The target is the small subunit of an NADH-dependent nitrite reductase from Pseudomonadota: MPARLVRIARLDQLAAGRGVAFAVAGDAIALFRVDGQTFAIADACARCGTSLARGTLRGANVACSGCDWEYDVRTGAVSGVPALRIDTFEVTVVDSVVMLAVEPGWPPNA

The starting binder is a nanobody, numbered sequentially along its chain: QVQLVESGGGLVQAEGSLRLSCLVSGDIGNLYIMGWYRQAPGKQREFVARITPFDVASYADSVRGRFTISKDNSKKTLYLQMGSLQPEDTAVYYCRLRYEESYWGQGTQVTVSS

Backbone model:
């Protein structure tokens, strides 16, 4: 089944070096713009719970403002803990609107 | 190979409580994020709760204050304590484990009657 696209933001709401948090399907998601591309990760830091959207973005890595753990916003990977990954979400930009792919079979249909 | 098995679902009256369990099998250590998701018939799947290896819990607004996620690493089991249940909580509840890829249980039905 094709993923449903859900409008979550306009591109002009995303400034370089700063994330923005949104709620999608009950989940909090942080958006970041890196080198002209938009990425989406789970917003809560896995270590301390602080919003990653409020963290400092350098390149593709966001540093949690609460505990300084760093995340690759493209993969959700934590620096120094390579097996630990927070969720990432597929993003598409259409006519300056940021769309999130929401998988209709997630979890599998019974 | 990772497998997830949910249990604890059932029929309960409104304002009642249930505790869901999810048993993890497989040799993957304990550095992974687990969560609960739910899907009612004809509705989009939604996030319920997640917990990290560092005991950071996150909840959907619709369940915050009523549901509690927890884990017991020695038993390799994830829990969801559901209180103050309402008919709107009726759904199939799925356990999820995020490692290098996502693993899902087969789901357990929760039905809340008036």
């Amino acid at each position: 089944m094709p993923a449903r696209l859900v409008r979550i933001a306009r591109l002009d709401q995303l400034a370089a070096g700063r994330g923005v948090a949104f709620a999608v399907a009950g989940d909090a998601i942080a958006l970041f713009r890196v080198d002209g591309q938009t990425f989406a990760i789970a917003d809560a830091c896995a270590r301390c719970g602080t919003s990653l959207a409020r963290g400092t973005l350098r390149g593709a890595n966001v540093a949690c403002s609460g505990c300084d753990w760093e995340y690759d916003v493209r993969t959700g990977a934590v620096s120094g803990v390579p097996a630990l990954r927070i969720d990432t979400f597929e993003v598409t930009v259409v006519d300056s609107v940021v769309m999130l792919a929401v998988e209709p079979g997630w979890p599998p249909n019974a | 190979q990772v497998q997830l098995v949910e249990s604890g679902g059932g029929l309960v009256q409104a304002e009642g409580s249930l505790r869901l369990s999810c048993l993890v099998s497989g040799d993957i250590g304990n550095l992974y994020i687990m969560g609960w998701y739910r899907q009612a018939p004809g509705k989009q799947r939604e996030f319920v709760a997640r917990i990290t290896p560092f005991d950071v819990a996150s909840y959907a607004d619709s369940v915050r204050g009523r549901f509690t996620i927890s884990k017991d690493n020695s038993k390799k089991t994830l829990y969801l304590q559901m209180g103050s249940l309402q008919p709107e909580d009726t759904a199939v509840y799925y356990c999820r484990l995020r490692y290098e890829e996502s693993y899902w249980g087969q789901g357990t039905q929760v039905t809340v009657s008036s």

The site is mostly loops. It includes the target's Ala46, Arg47 and Trp69, a hydrophobic patch around Leu84, the acidic Asp27 and Asp87, and a tail carrying Trp106 and Pro107. None of these binders has been made or tested, so every structure and outcome is a prediction.

Is the L31F, E100D variant predicted to improve on the starting design? Yes, and it becomes the baseline. In CDR1, Leu31 only grazes the target's Val81, Ala83 and Leu84, while the larger Phe31 packs against all three. CDR3 position 100 makes no lasting contact either way, so the ring is the likelier cause, though the mutations come together.

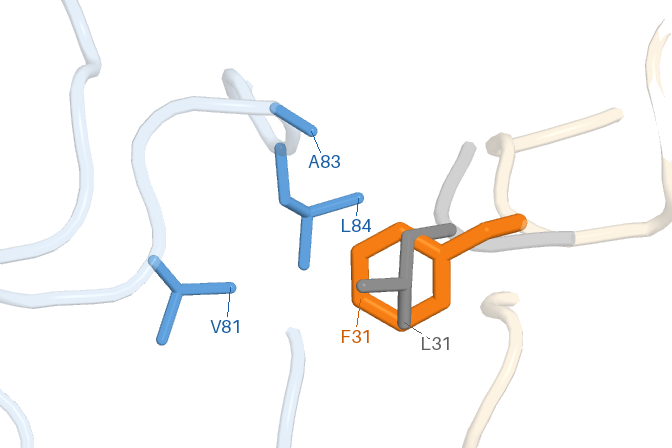
L31F beside Val81, Ala83 and Leu84, with the old side chain gray, the new one orange and target residues blue. These views use one predicted model apiece and draw its polar contacts as dashes; some don't hold up in repeat predictions, and the text doesn't count them.

What do F54M and D100S do to predicted affinity? They raise it, and both are kept. In CDR2, Met54 lies against the target's Arg47 and Trp69, as Phe54 did, and Ser100 remains out of steady contact. The binder's framework Arg45 gains a backbone hydrogen bond with the target's Trp106. Flexible methionine may fit better, but neither mutation is tested alone.

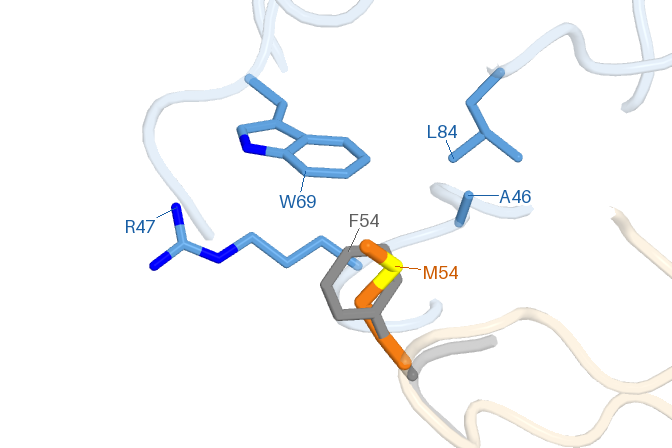
F54M beside the target's Ala46, Arg47, Trp69 and Leu84.

Do P53D and M54S improve modelled recognition of the target? No, it worsens sharply. Pro53 rests on the target's Leu84, whereas Asp53 only brushes Ala46 and Arg47. Ser54 trades methionine's packing for a hydrogen bond to the Arg47 backbone, and the pose shifts. Polar groups seem poor replacements for this nonpolar contact.

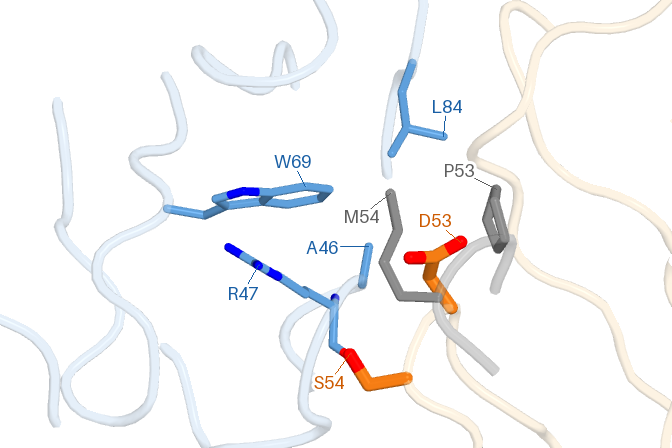
P53D and M54S near the target's Ala46, Arg47, Trp69 and Leu84.

Is F31L with I33S expected to beat the baseline? No, it is a large step backward, with no reliable binding pose. The binder's Phe31 covers the target's Val81 and Leu84, and its Ile33 covers Leu84 and Ile86. Shrinking both probably strips too much from this hydrophobic patch.

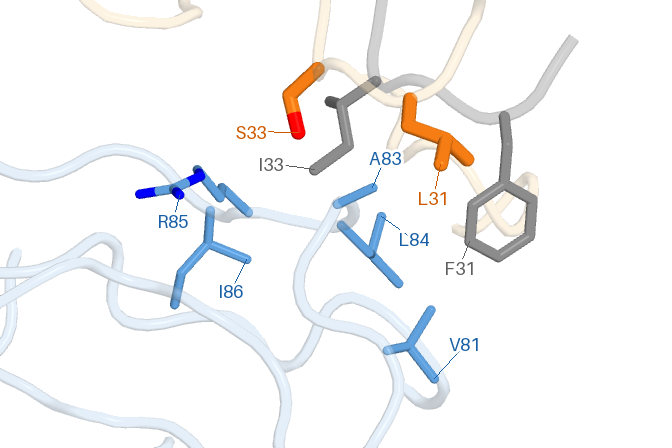
F31L and I33S beside the target's Val81, Leu84 and Ile86.

How does R98W affect computed affinity? It reduces it greatly. Arg98 in CDR3 forms a salt bridge with the target's Asp87, and with tryptophan the binder finds no convincing placement. A bulky, largely nonpolar ring is presumably a poor neighbor for that carboxylate.

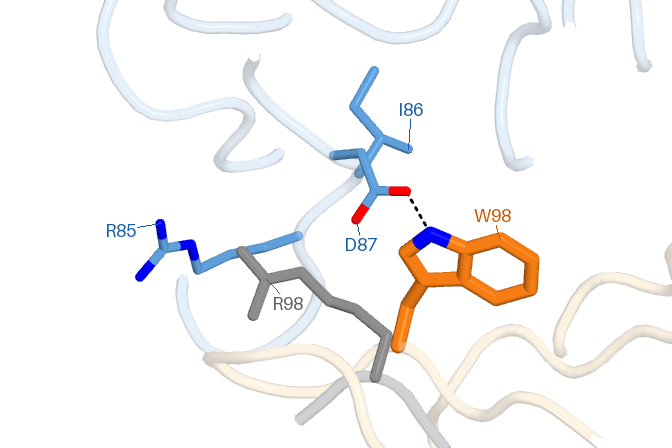
R98W beside the target's Arg85, Ile86 and Asp87.

Does pairing I33W with R98I help predicted recognition? No, it becomes far worse, and no dependable pose emerges. The binder's Ile98 cannot replace arginine's bridge to the target's Asp87, and Trp33 may crowd Leu84 and Ile86, where isoleucine fits. Either could be responsible.

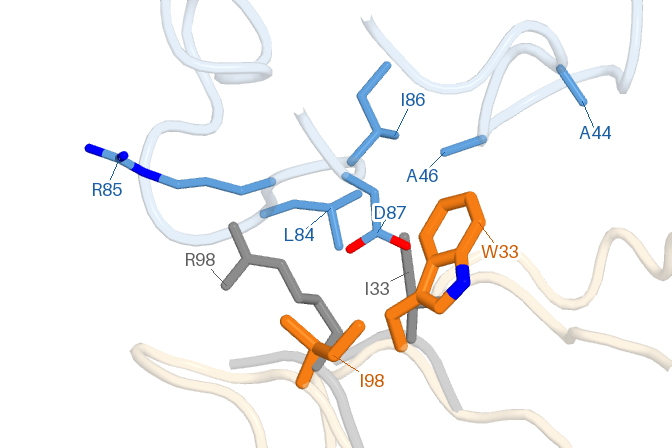
I33W and R98I laid onto the baseline pose, near the target's Leu84, Ile86 and Asp87.

Is R98Q a predicted improvement? Yes, and it joins the baseline. Gln98 replaces the salt bridge to the target's Asp87 with a hydrogen bond, and the binder's Phe31 picks up packing on Ala83. The binder's Arg50 and Arg96 already pair with Asp87, so a third positive charge may be unnecessary.

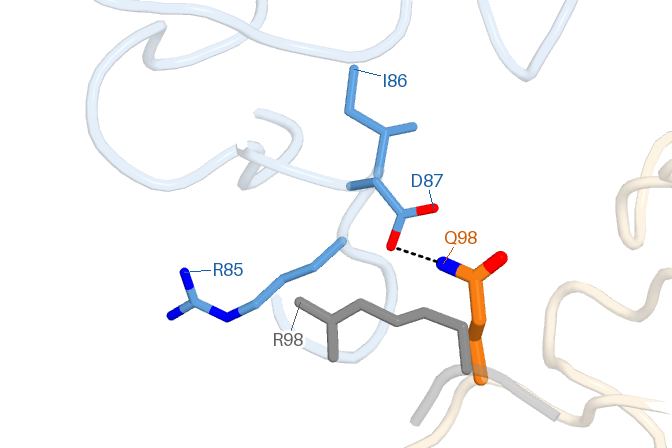
R98Q beside the target's Arg85, Ile86 and Asp87.

What happens to modelled affinity with M54F and S100A? It falls, so the baseline stands. Met54 now touches the target's Ala46 as well as Arg47 and Trp69, but Phe54 reaches only the last two. The binder's Ala100 just grazes the target's Ala83, while Phe31 loses it. The rigid ring may fit less well, though Ala100 could share the blame.

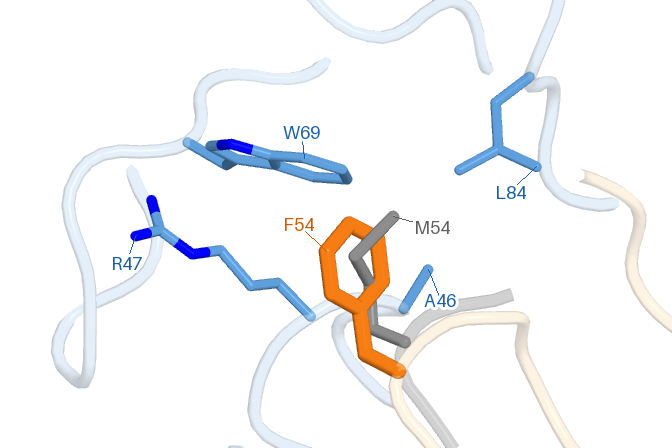
M54F beside the target's Ala46, Arg47, Trp69 and Leu84.

Do F31Q and V56H give better predicted recognition? No, much worse. Polar Gln31 keeps only a faint touch on the target's Leu84, giving up the ring's broad contact. In CDR2, Val56 packs against the target's Ala46, Arg47 and Cys48, while His56 moves to Cys48 and Gly49. Its new hydrogen bond to the Cys48 backbone apparently cannot offset the losses.

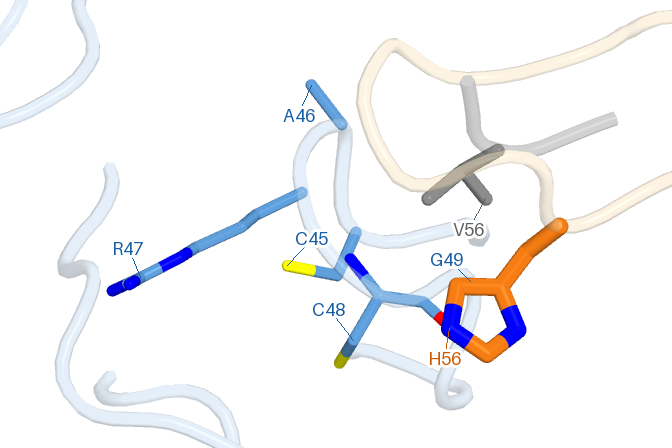
V56H beside the target's loop from Cys45 to Gly49.

Is the T52W, S58L variant computed to outdo the baseline? No, it falls far behind and lacks a trustworthy pose. In CDR2, Thr52 sits against the target's Ala46 and hydrogen-bonds to its backbone, while Ser58 skims Ala44. Both replacements are larger and lose a hydroxyl, so crowding and a lost bond are plausible causes.

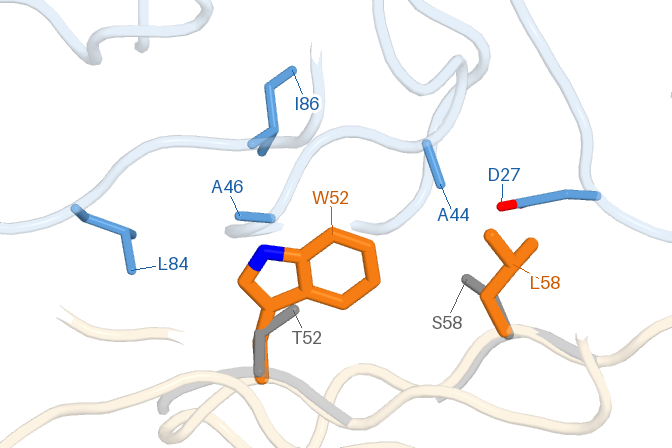
T52W and S58L laid onto the baseline pose, near the target's Asp27, Ala44 and Ala46.

What does M54W do to expected affinity? It lowers it steeply. Trp54 keeps methionine's partners and adds the target's Leu84, but the binder's Phe31 loses Ala83 and Leu84, and its Arg45 loses the backbone bond to Trp106. The big ring seems to gain contact at a neighbor's expense.

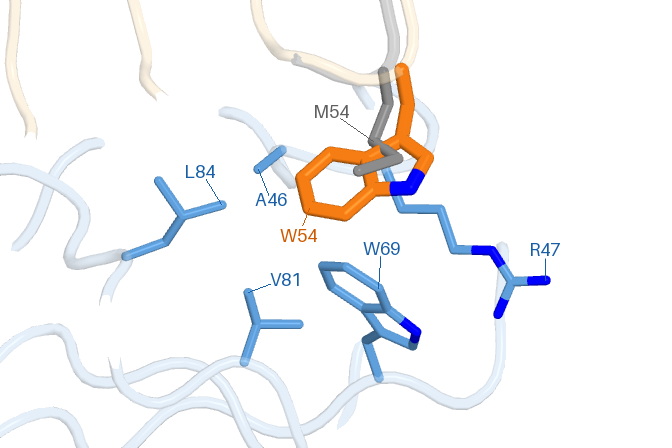
M54W among the target's Ala46, Arg47, Trp69, Val81 and Leu84.

Does T52W with S102M improve modelled recognition? No, it deteriorates badly, leaving the pose unresolved. The binder gives up Thr52, with its bond to the target's Ala46, and CDR3's Ser102, which rests on Ala110. Both variants containing Trp52 lose their pose, which casts suspicion on it without isolating it.

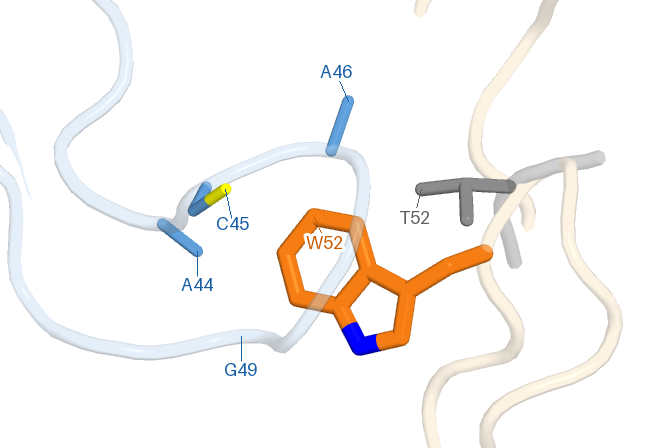
T52W beside the target's Ala44, Cys45, Ala46 and Gly49.

Are P53F and Q98H predicted to be a step forward? No, a long step back. Phe53 leans on the target's Trp69 instead of proline's partner Leu84, and His98 scarcely reaches Asp87, to which glutamine hydrogen-bonds. The pose shifts and contacts with the target's tail are lost, perhaps because two supports change at once.

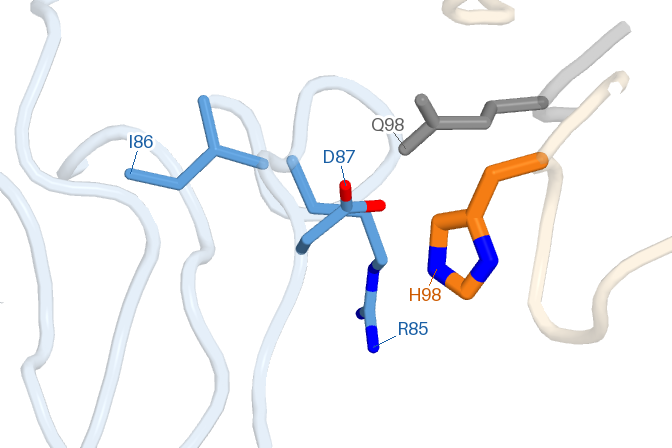
Q98H beside the target's Arg85, Ile86 and Asp87.

Where does R96K take predicted affinity? Far lower. In CDR3, Lys96 keeps the salt bridge to the target's Asp87 but lacks arginine's packing on Pro107, and nearby framework contacts rearrange. Charge alone seems insufficient: arginine's broad, flat tip may serve both partners.

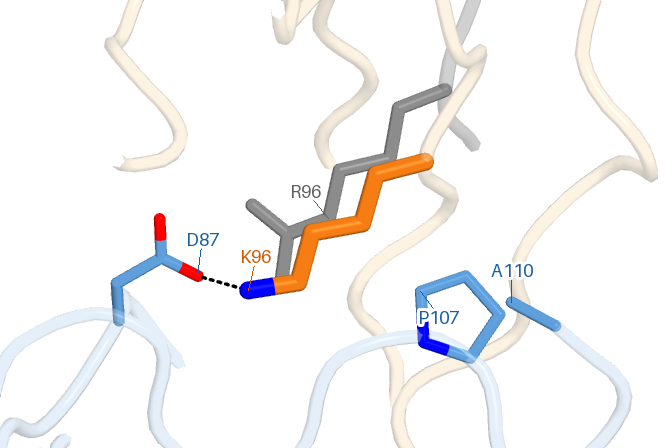
R96K beside the target's Asp87, Pro107 and Ala110.

Do M54F and Q98N enhance computed recognition? No, it drops sharply. Phe54 again misses the target's Ala46, while Asn98 keeps the hydrogen bond to Asp87. The pose shifts, and the binder's Tyr37 leaves Trp106 and Pro107. The shorter amide may pull the binder out of place, although the ring could contribute.

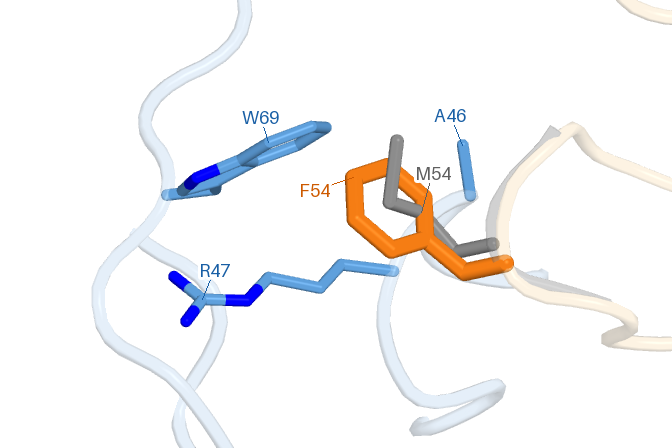
M54F beside the target's Ala46, Arg47 and Trp69.

Is R50E with S102T expected to improve on the baseline? No, it is far worse, with no credible pose. Arg50 in CDR2 bridges the target's Asp27 and Asp87, and glutamate would repel both. That probably matters more than adding a methyl to the binder's Ser102, beside the target's Ala110.

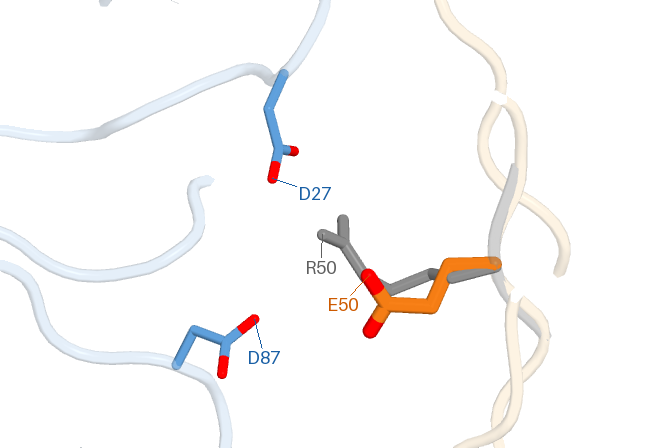
R50E laid onto the baseline pose, near the target's Asp27 and Asp87.

The best design carries L31F, F54M, R98Q and E100S, and is predicted to bind far better than the start, with a confidently modelled interface: QVQLVESGGGLVQAEGSLRLSCLVSGDIGNFYIMGWYRQAPGKQREFVARITPMDVASYADSVRGRFTISKDNSKKTLYLQMGSLQPEDTAVYYCRLQYSESYWGQGTQVTVSS

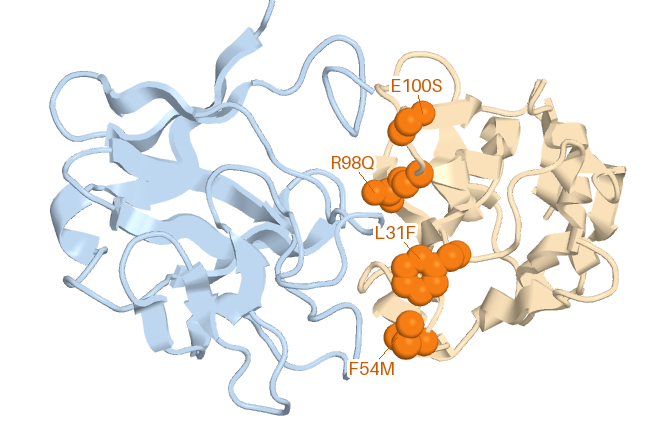
The final complex, with the target pale blue, the binder pale orange and the changed side chains as orange spheres.

For this target, the predictions favor nonpolar cover over the Leu84 patch, supplied by the binder's Phe31, Ile33 and Pro53. Against the target's Ala46 loop, they favor a small hydrogen-bonding Thr52, a flexible Met54 and a compact Val56. The target's acids are best met by Arg50 and Arg96, with a neutral Gln98 long enough to reach Asp87. The binder's framework Tyr37, Arg45 and Trp104 hold the target's tail, though they were never varied.

The predictions argue against large aromatics at binder positions 52 to 54 and 98, polar replacements for the hydrophobic contacts, lysine at 96 and negative charge at 50. Much of that evidence comes from paired mutations, with R98Q, R98W, M54W and R96K giving the clearest individual lessons.